Antibody variants against ribosomal protein uS15

The target was small ribosomal subunit protein uS15 from Trichodesmium erythraeum.

Target sequence: MALKQQRKQEIIGEYQTHETDTGSADVQVAMLTEKITKLSAHLRNNKQDYSSQRGLLKMIGKRKRLLTYIQKQNQERYKALITRLGIRG

Starting antibody Fv, numbered sequentially along each chain: VH: EVQLVQSGAEVKKPGSSVKVSCKASGGTFRYYGASWVRQAPGQGLEWMGAITQVNGITNYAQKFQGRVTITADESTSTAYMELSSLRSEDTAVYYCARESLLSSPLDYWGQGTLVTVSS VL: NFMLTQPHSVSESPGKTVTISCTRSSGSIDKGFLQWYQQRPGSAPTTVIYEGSKRPSGVPDRFSGSIDSSSNSASLTISGLKTEDEADYYCQSLDISSNSLIFGGGTKLTVL

Folding the sequences together gives this model.
Amino acid sequence: MALKQQRKQEIIGEYQTHETDTGSADVQVAMLTEKITKLSAHLRNNKQDYSSQRGLLKMIGKRKRLLTYIQKQNQERYKALITRLGIRG
Amino acid sequence: EVQLVQSGAEVKKPGSSVKVSCKASGGTFRYYGASWVRQAPGQGLEWMGAITQVNGITNYAQKFQGRVTITADESTSTAYMELSSLRSEDTAVYYCARESLLSSPLDYWGQGTLVTVSS
Amino acid sequence: NFMLTQPHSVSESPGKTVTISCTRSSGSIDKGFLQWYQQRPGSAPTTVIYEGSKRPSGVPDRFSGSIDSSSNSASLTISGLKTEDEADYYCQSLDISSNSLIFGGGTKLTVL
């Protein structure tokens, strides 16, 4: 069984003890970035997997919205995050 | 609550290398940075470098560029720091710490690993 | 990279208030987020202030942080000093352009 739900719960609980609201968003962007990379690699060899293509587009859209939220809250946090994750801004 | 447990103290000769481990338990580690900071006896904190664990991107302080290598192993939730070409001035306590990706506070620290470099 | 300059030592009596400064040499103190760490002898550092003025859970509210843009400095203020506050204190900021952490030189706080 994949541990995605348990991993998400661990992340949320851990972050709440630090009282950082924006930290939850940076963790979500990191998780989405990992998933996007893995799914993009899968689709290079499975171009007819339209269900996964739709899932990839949804994750890219969610990451873009989270990045836009972070940028509006604090431009310097945005710059630090995209540099750390290798995302072009 | 994450805990970072580091490998034990080491005594090294000049010119050799040391590799210190930092194992995380009881909390989340993978979606954070793993940062390495050292402290020579009676001296202040000195940042050496960090790894962004999810993508393996490293950043090293200029002073250590070329001598330090920071890696991470997802399967064991362990980060590593290797310092080569050791000199006596590398004698220090070496700390690992979990680093937030947004504003970079070091929120959890390992217990420290004393590395002594002597002939 | 820039430097963060702290006084080498400060002292004050129990129950009083002390302020530890941290001045950034180039670029704005408002860039790179300002953290404060407490280190007791023989122990690893712990975070007492992050992002200039925020306190982690479990840190008493007598610890406070502030930023003064006009002097390009940050301050850690400890009110109601206790003997257990005797420690070394380090400020730290992020150099976003190089993604490097910069520590101040540290301040030894003596109580009494």

All structures and outcomes here came from computational prediction, and none was measured in an experiment.

Trial 1. The first mutations were heavy Arg30Lys/light Ile96Val. The arginine had formed a salt bridge with target Glu34, and the isoleucine had rested against target Glu76 and Lys79. Computed against the starting design, the pair was positive for binding and was carried forward. Heavy Lys30 kept the salt bridge despite lying near target Lys38, while light Val96 only grazed target Glu76, Lys79 and Ala80. Light Phe33 gained contact with target Ala80, but the contacts did not clearly explain the improvement.

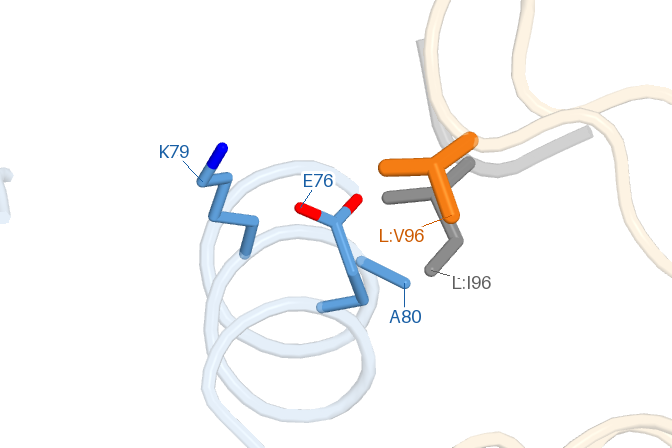
Light Ile96Val is shown with the old binder laid onto the new pose, the old side chain gray, the new one orange, and target Glu76, Lys79 and Ala80 blue. Each close-up shows one of several predicted models, with close polar atoms joined by dashes; the text goes by what most predictions agree on, which may be fewer bonds.

Trial 2. Heavy Lys30Thr replaced the lysine that paired with target Glu34. With this variant, binding was expected to decrease sharply relative to the best design so far, and it was dropped. The threonine made no lasting target contact, and neighboring heavy Tyr31 lost its packing against target Ala30 and Glu34. A long, positive side chain probably helped hold this loop against the target helix.

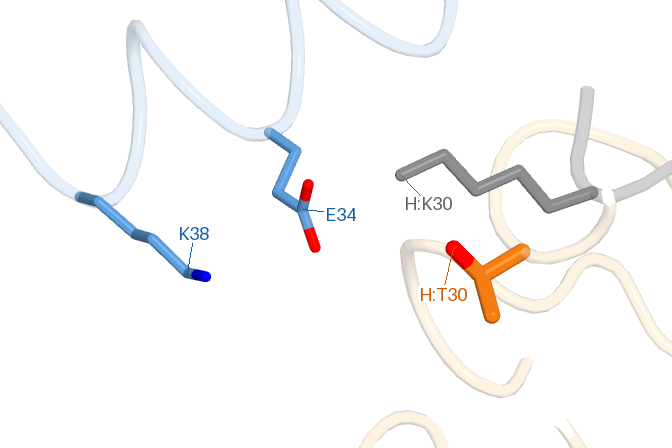
Heavy Lys30Thr is shown with target Glu34 and Lys38.

Trial 3. Light Leu94Asp put an acid in place of a leucine that lay against target Arg84. Compared with the best design so far, the predicted binding outcome was a large loss, so the leucine stayed. The antibody adopted a different pose, in which the aspartate formed a salt bridge with target Lys47. Nonpolar contact with target Arg84 may have supported the earlier arrangement.

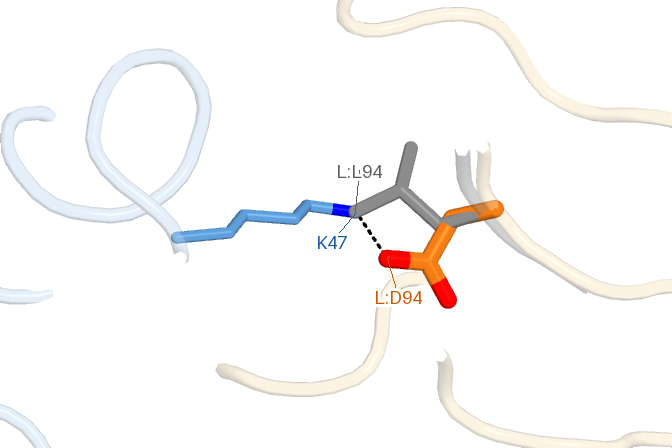
Light Leu94Asp is shown with target Lys47, the old binder laid onto the new pose.

Trial 4. Heavy Tyr31Lys/Glu99Ser changed two loops. The tyrosine had covered target Ala30, Met31 and Glu34, hydrogen bonding to the last, and the glutamate had formed a salt bridge with target Arg84. The pair badly hurt predicted binding and was discarded. No reliable pose emerged, so there were no new contacts to interpret. Losing the aromatic ring was a plausible cause, though neither mutation was tested alone.

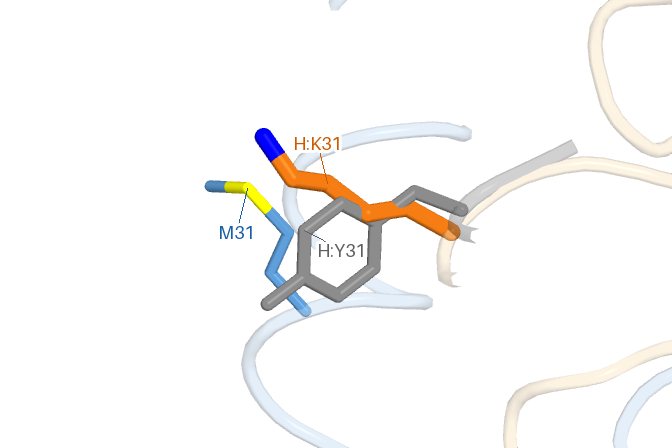
Heavy Tyr31Lys is shown with target Met31, the old binder laid onto the new pose.

Trial 5. Heavy Leu101Asn altered a leucine that touched target Asp26 and Leu85 and hydrogen bonded through its backbone to target Asp26 and Arg84. Given this mutation, the antibody was predicted, with some doubt, to bind worse, and the leucine was retained. In a shifted pose, the asparagine hydrogen bonded to target Asp26 and touched target Leu81. A polar amide may have been a poorer partner for the target's nearby leucines.

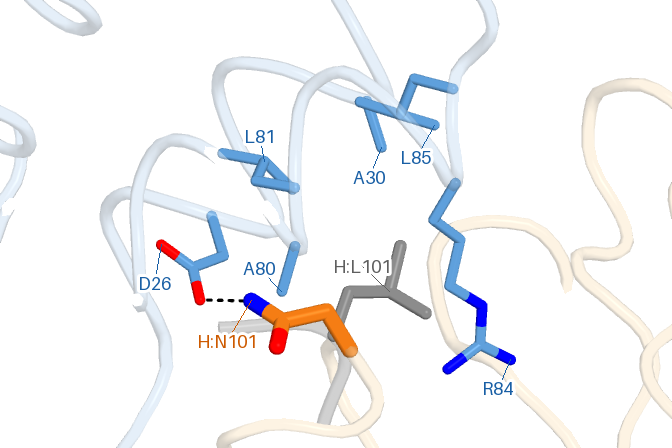
Heavy Leu101Asn is shown with target Asp26, Ala30, Ala80, Leu81, Arg84 and Leu85.

Trial 6. Heavy Ile57Lys/Pro105Arg replaced an isoleucine that brushed target Thr83 through Gly86 and a proline with no consistent target contact. Computed against the best design so far, the pair was positive for binding and was adopted. Heavy Lys57 hydrogen bonded to the backbone of target Thr83, and heavy Tyr32 to that of target Asp21. Heavy Arg105 found no steady partner. The added bonds or a change in loop shape could have helped, so neither mutation could take sole credit.

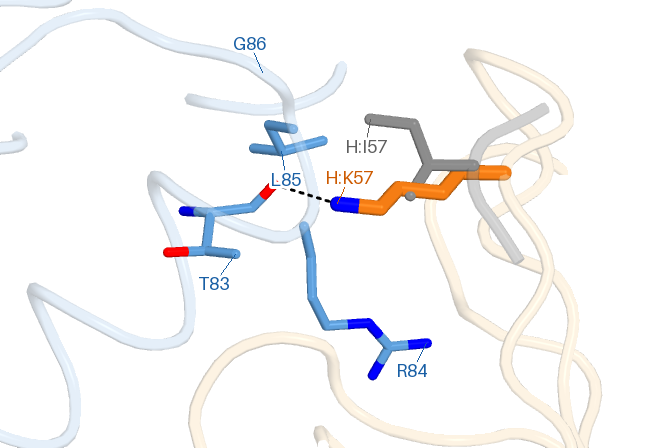
Heavy Ile57Lys is shown with target Thr83, Arg84, Leu85 and Gly86.

Trial 7. Heavy Thr52Ile exchanged a threonine that hydrogen bonded to target Arg84 for a nonpolar residue. Binding was expected to fall far below that of the best design so far, and the mutation was rejected. The isoleucine leaned on target Arg84 and Leu85, but the pose shifted and heavy Tyr31 lost its hold on target Glu34. The threonine's hydroxyl may have helped align the wider interface.

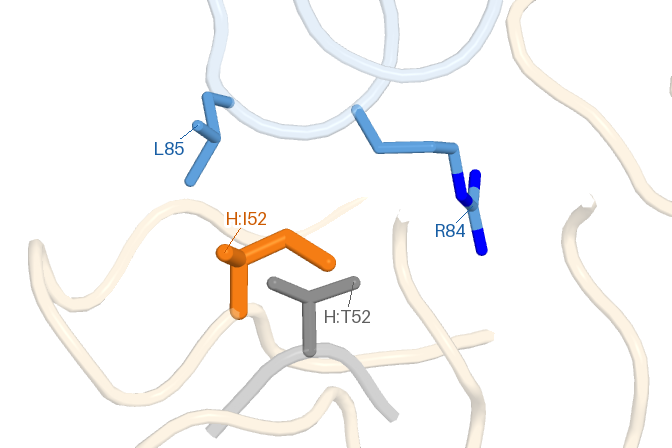
Heavy Thr52Ile is shown with target Arg84 and Leu85.

Trial 8. Heavy Thr52Tyr replaced the same hydrogen bonding partner of target Arg84. Against the best design so far, the predicted binding outcome was a wash, and the threonine stayed. The tyrosine both hydrogen bonded to and lay against target Arg84. Read alongside the isoleucine, this suggested that a hydroxyl mattered more here than size.

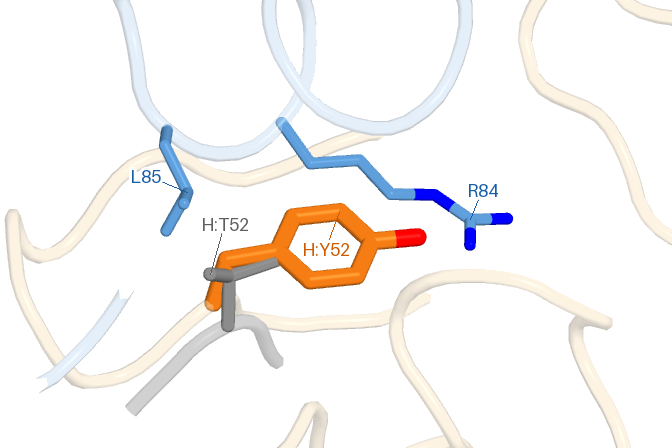
Heavy Thr52Tyr is shown with target Arg84 and Leu85.

Trial 9. Heavy Ser104Ala/Arg105Ala trimmed a serine that skimmed target Arg84 and an arginine without a stable target contact. The pair hurt modelled binding and was not kept. Neither alanine engaged the target steadily. Although some contacts formed elsewhere, heavy Tyr32 and Arg98 lost their bonds to target Asp21, and heavy Leu102 left target Leu81. The effect was probably indirect, perhaps through the shape of the third heavy-chain binding loop.

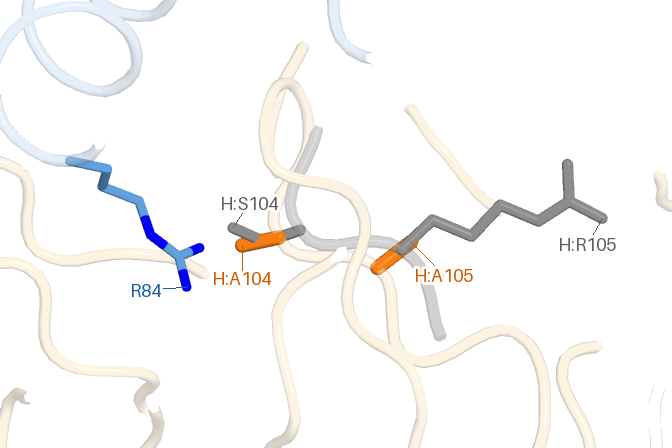
Heavy Ser104Ala/Arg105Ala is shown with target Arg84.

Trial 10. Heavy Leu101Trp/light Phe33Tyr enlarged a leucine that contacted target Leu85 and a phenylalanine that spanned target Glu76, Arg77 and Ala80. Given both mutations, the antibody was predicted to bind far worse, and neither was retained. The complex could not be placed with confidence. Crowding by the tryptophan or burial of the new hydroxyl might have been responsible, but the trial could not separate them.

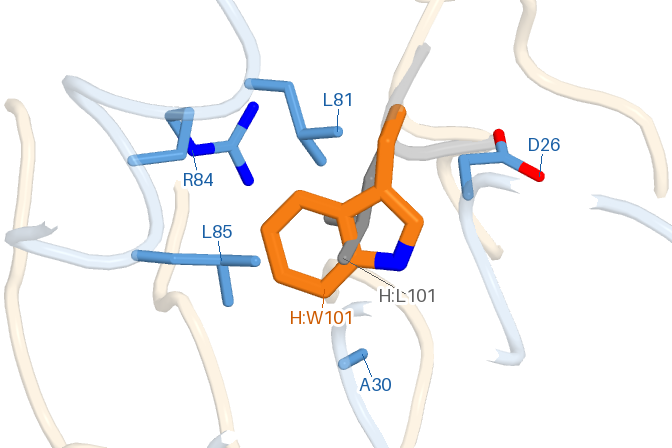
Heavy Leu101Trp is shown with target Asp26, Ala30, Leu81, Arg84 and Leu85.

Trial 11. Heavy Tyr32Arg/Leu102Glu introduced two charges. The tyrosine had contacted target Asp21 and Val27, and the leucine had nestled among target Asp26, Ile70, Arg77 and Leu81. Computed against the best design so far, the pair was strongly negative for binding and was set aside. The pose shifted, with the arginine reaching target Glu14 and Tyr15 and the glutamate sitting near target Glu19 and Asp26. Repulsion between acids and lost hydrophobic packing likely outweighed the arginine's new salt bridge.

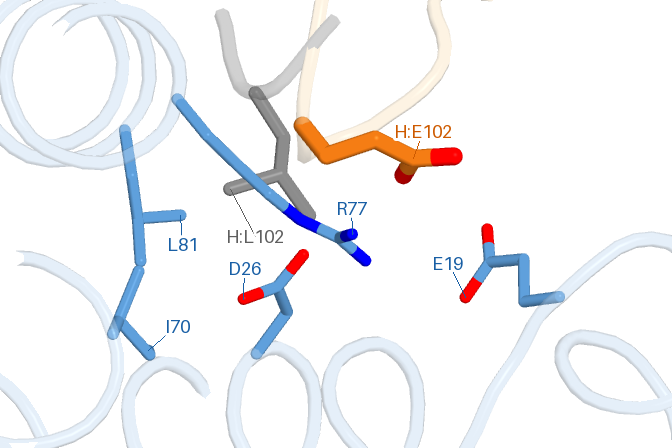
Heavy Leu102Glu is shown with target Glu19, Asp26, Ile70, Arg77 and Leu81.

Trial 12. Light Phe33Val removed the ring that lay across target Glu76, Arg77 and Ala80. Binding was expected to stay level with the best design so far, which remained unchanged. The valine touched only target Arg77, while heavy Arg105 took over from heavy Arg98 in pairing with target Asp21. The ring seemed dispensable, possibly because contacts elsewhere compensated.

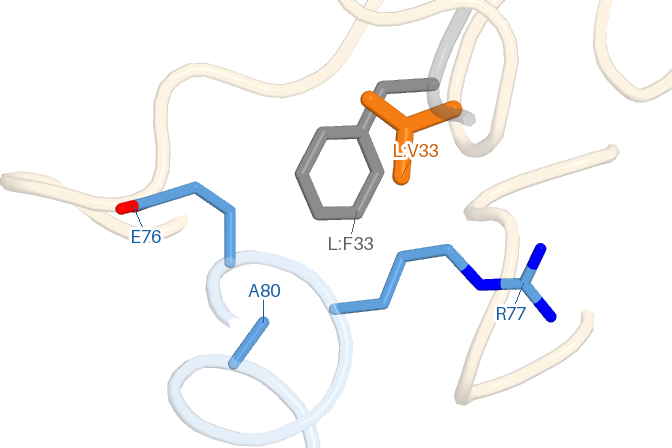
Light Phe33Val is shown with target Glu76, Arg77 and Ala80.

Trial 13. Heavy Glu99Met replaced the glutamate that formed a salt bridge with target Arg84. Relative to the best design so far, the predicted binding outcome was a gain, and the mutation was kept. The methionine and heavy Leu101 both packed against target Arg84, and light Asn99 hydrogen bonded to it. Arginine offers a hydrocarbon stem as well as a charge, and methionine may have used that surface without the cost of stripping water from an acid.

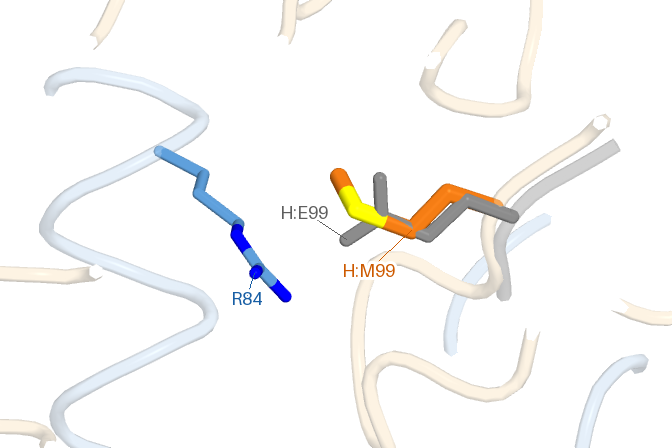
Heavy Glu99Met is shown with target Arg84.

Trial 14. Heavy Lys57Thr/Ser100His changed residues that hydrogen bonded to the backbone of target Thr83 and to target Asp26, respectively. The pair neither helped nor hurt predicted binding and was not adopted. Both bonds disappeared, leaving only glancing contacts. New packing of heavy Asn55 on target Leu85 and heavy Leu102 on target Ile70 may have made up the difference.

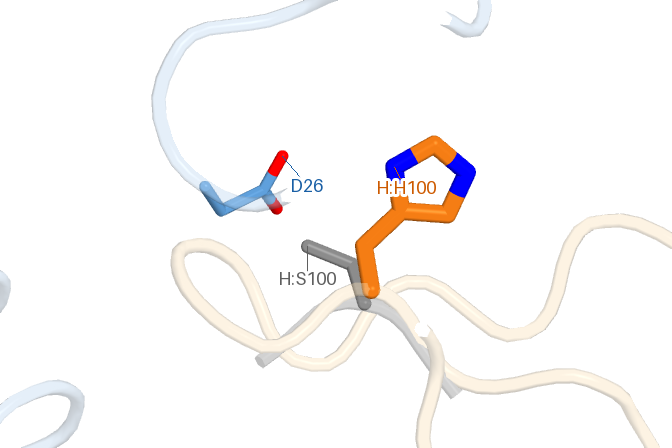
Heavy Ser100His is shown with target Asp26.

The best design overall came from trial 13 and carried heavy Arg30Lys/Ile57Lys/Glu99Met/Pro105Arg with light Ile96Val. It was predicted to bind far better than the starting design, with a confidently modelled interface.

Final sequence: VH: EVQLVQSGAEVKKPGSSVKVSCKASGGTFKYYGASWVRQAPGQGLEWMGAITQVNGKTNYAQKFQGRVTITADESTSTAYMELSSLRSEDTAVYYCARMSLLSSRLDYWGQGTLVTVSS VL: NFMLTQPHSVSESPGKTVTISCTRSSGSIDKGFLQWYQQRPGSAPTTVIYEGSKRPSGVPDRFSGSIDSSSNSASLTISGLKTEDEADYYCQSLDVSSNSLIFGGGTKLTVL

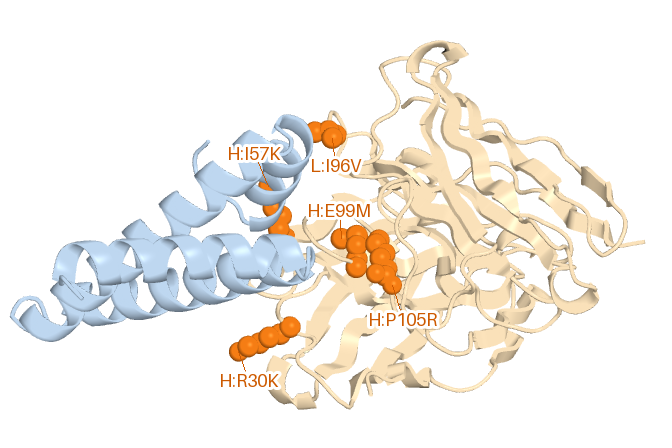
The final complex is shown with the target pale blue, the antibody pale orange, and side chains that differ from the start as orange spheres.

The predictions favored surrounding target Arg84 with nonpolar packing and neutral polar groups. Methionine was preferred to glutamate at heavy 99, and leucine to aspartate at light 94. Threonine or tyrosine suited heavy 52 far better than isoleucine, although the threonine only packed against the arginine in the final model. Near target Glu34, the favored designs held a positive residue at heavy 30 and tyrosine at heavy 31. Leucines at heavy 101 and 102 met target Leu85 and Leu81 while their backbones bonded to target Asp26.

Light 33, heavy 57 and heavy 100 appeared more tolerant. The predictions argued against threonine at heavy 30 and, less firmly, asparagine at heavy 101. On the evidence of paired mutations only, they also disfavored charges at heavy 31, 32 and 102, tryptophan at heavy 101, and alanines at heavy 104 and 105.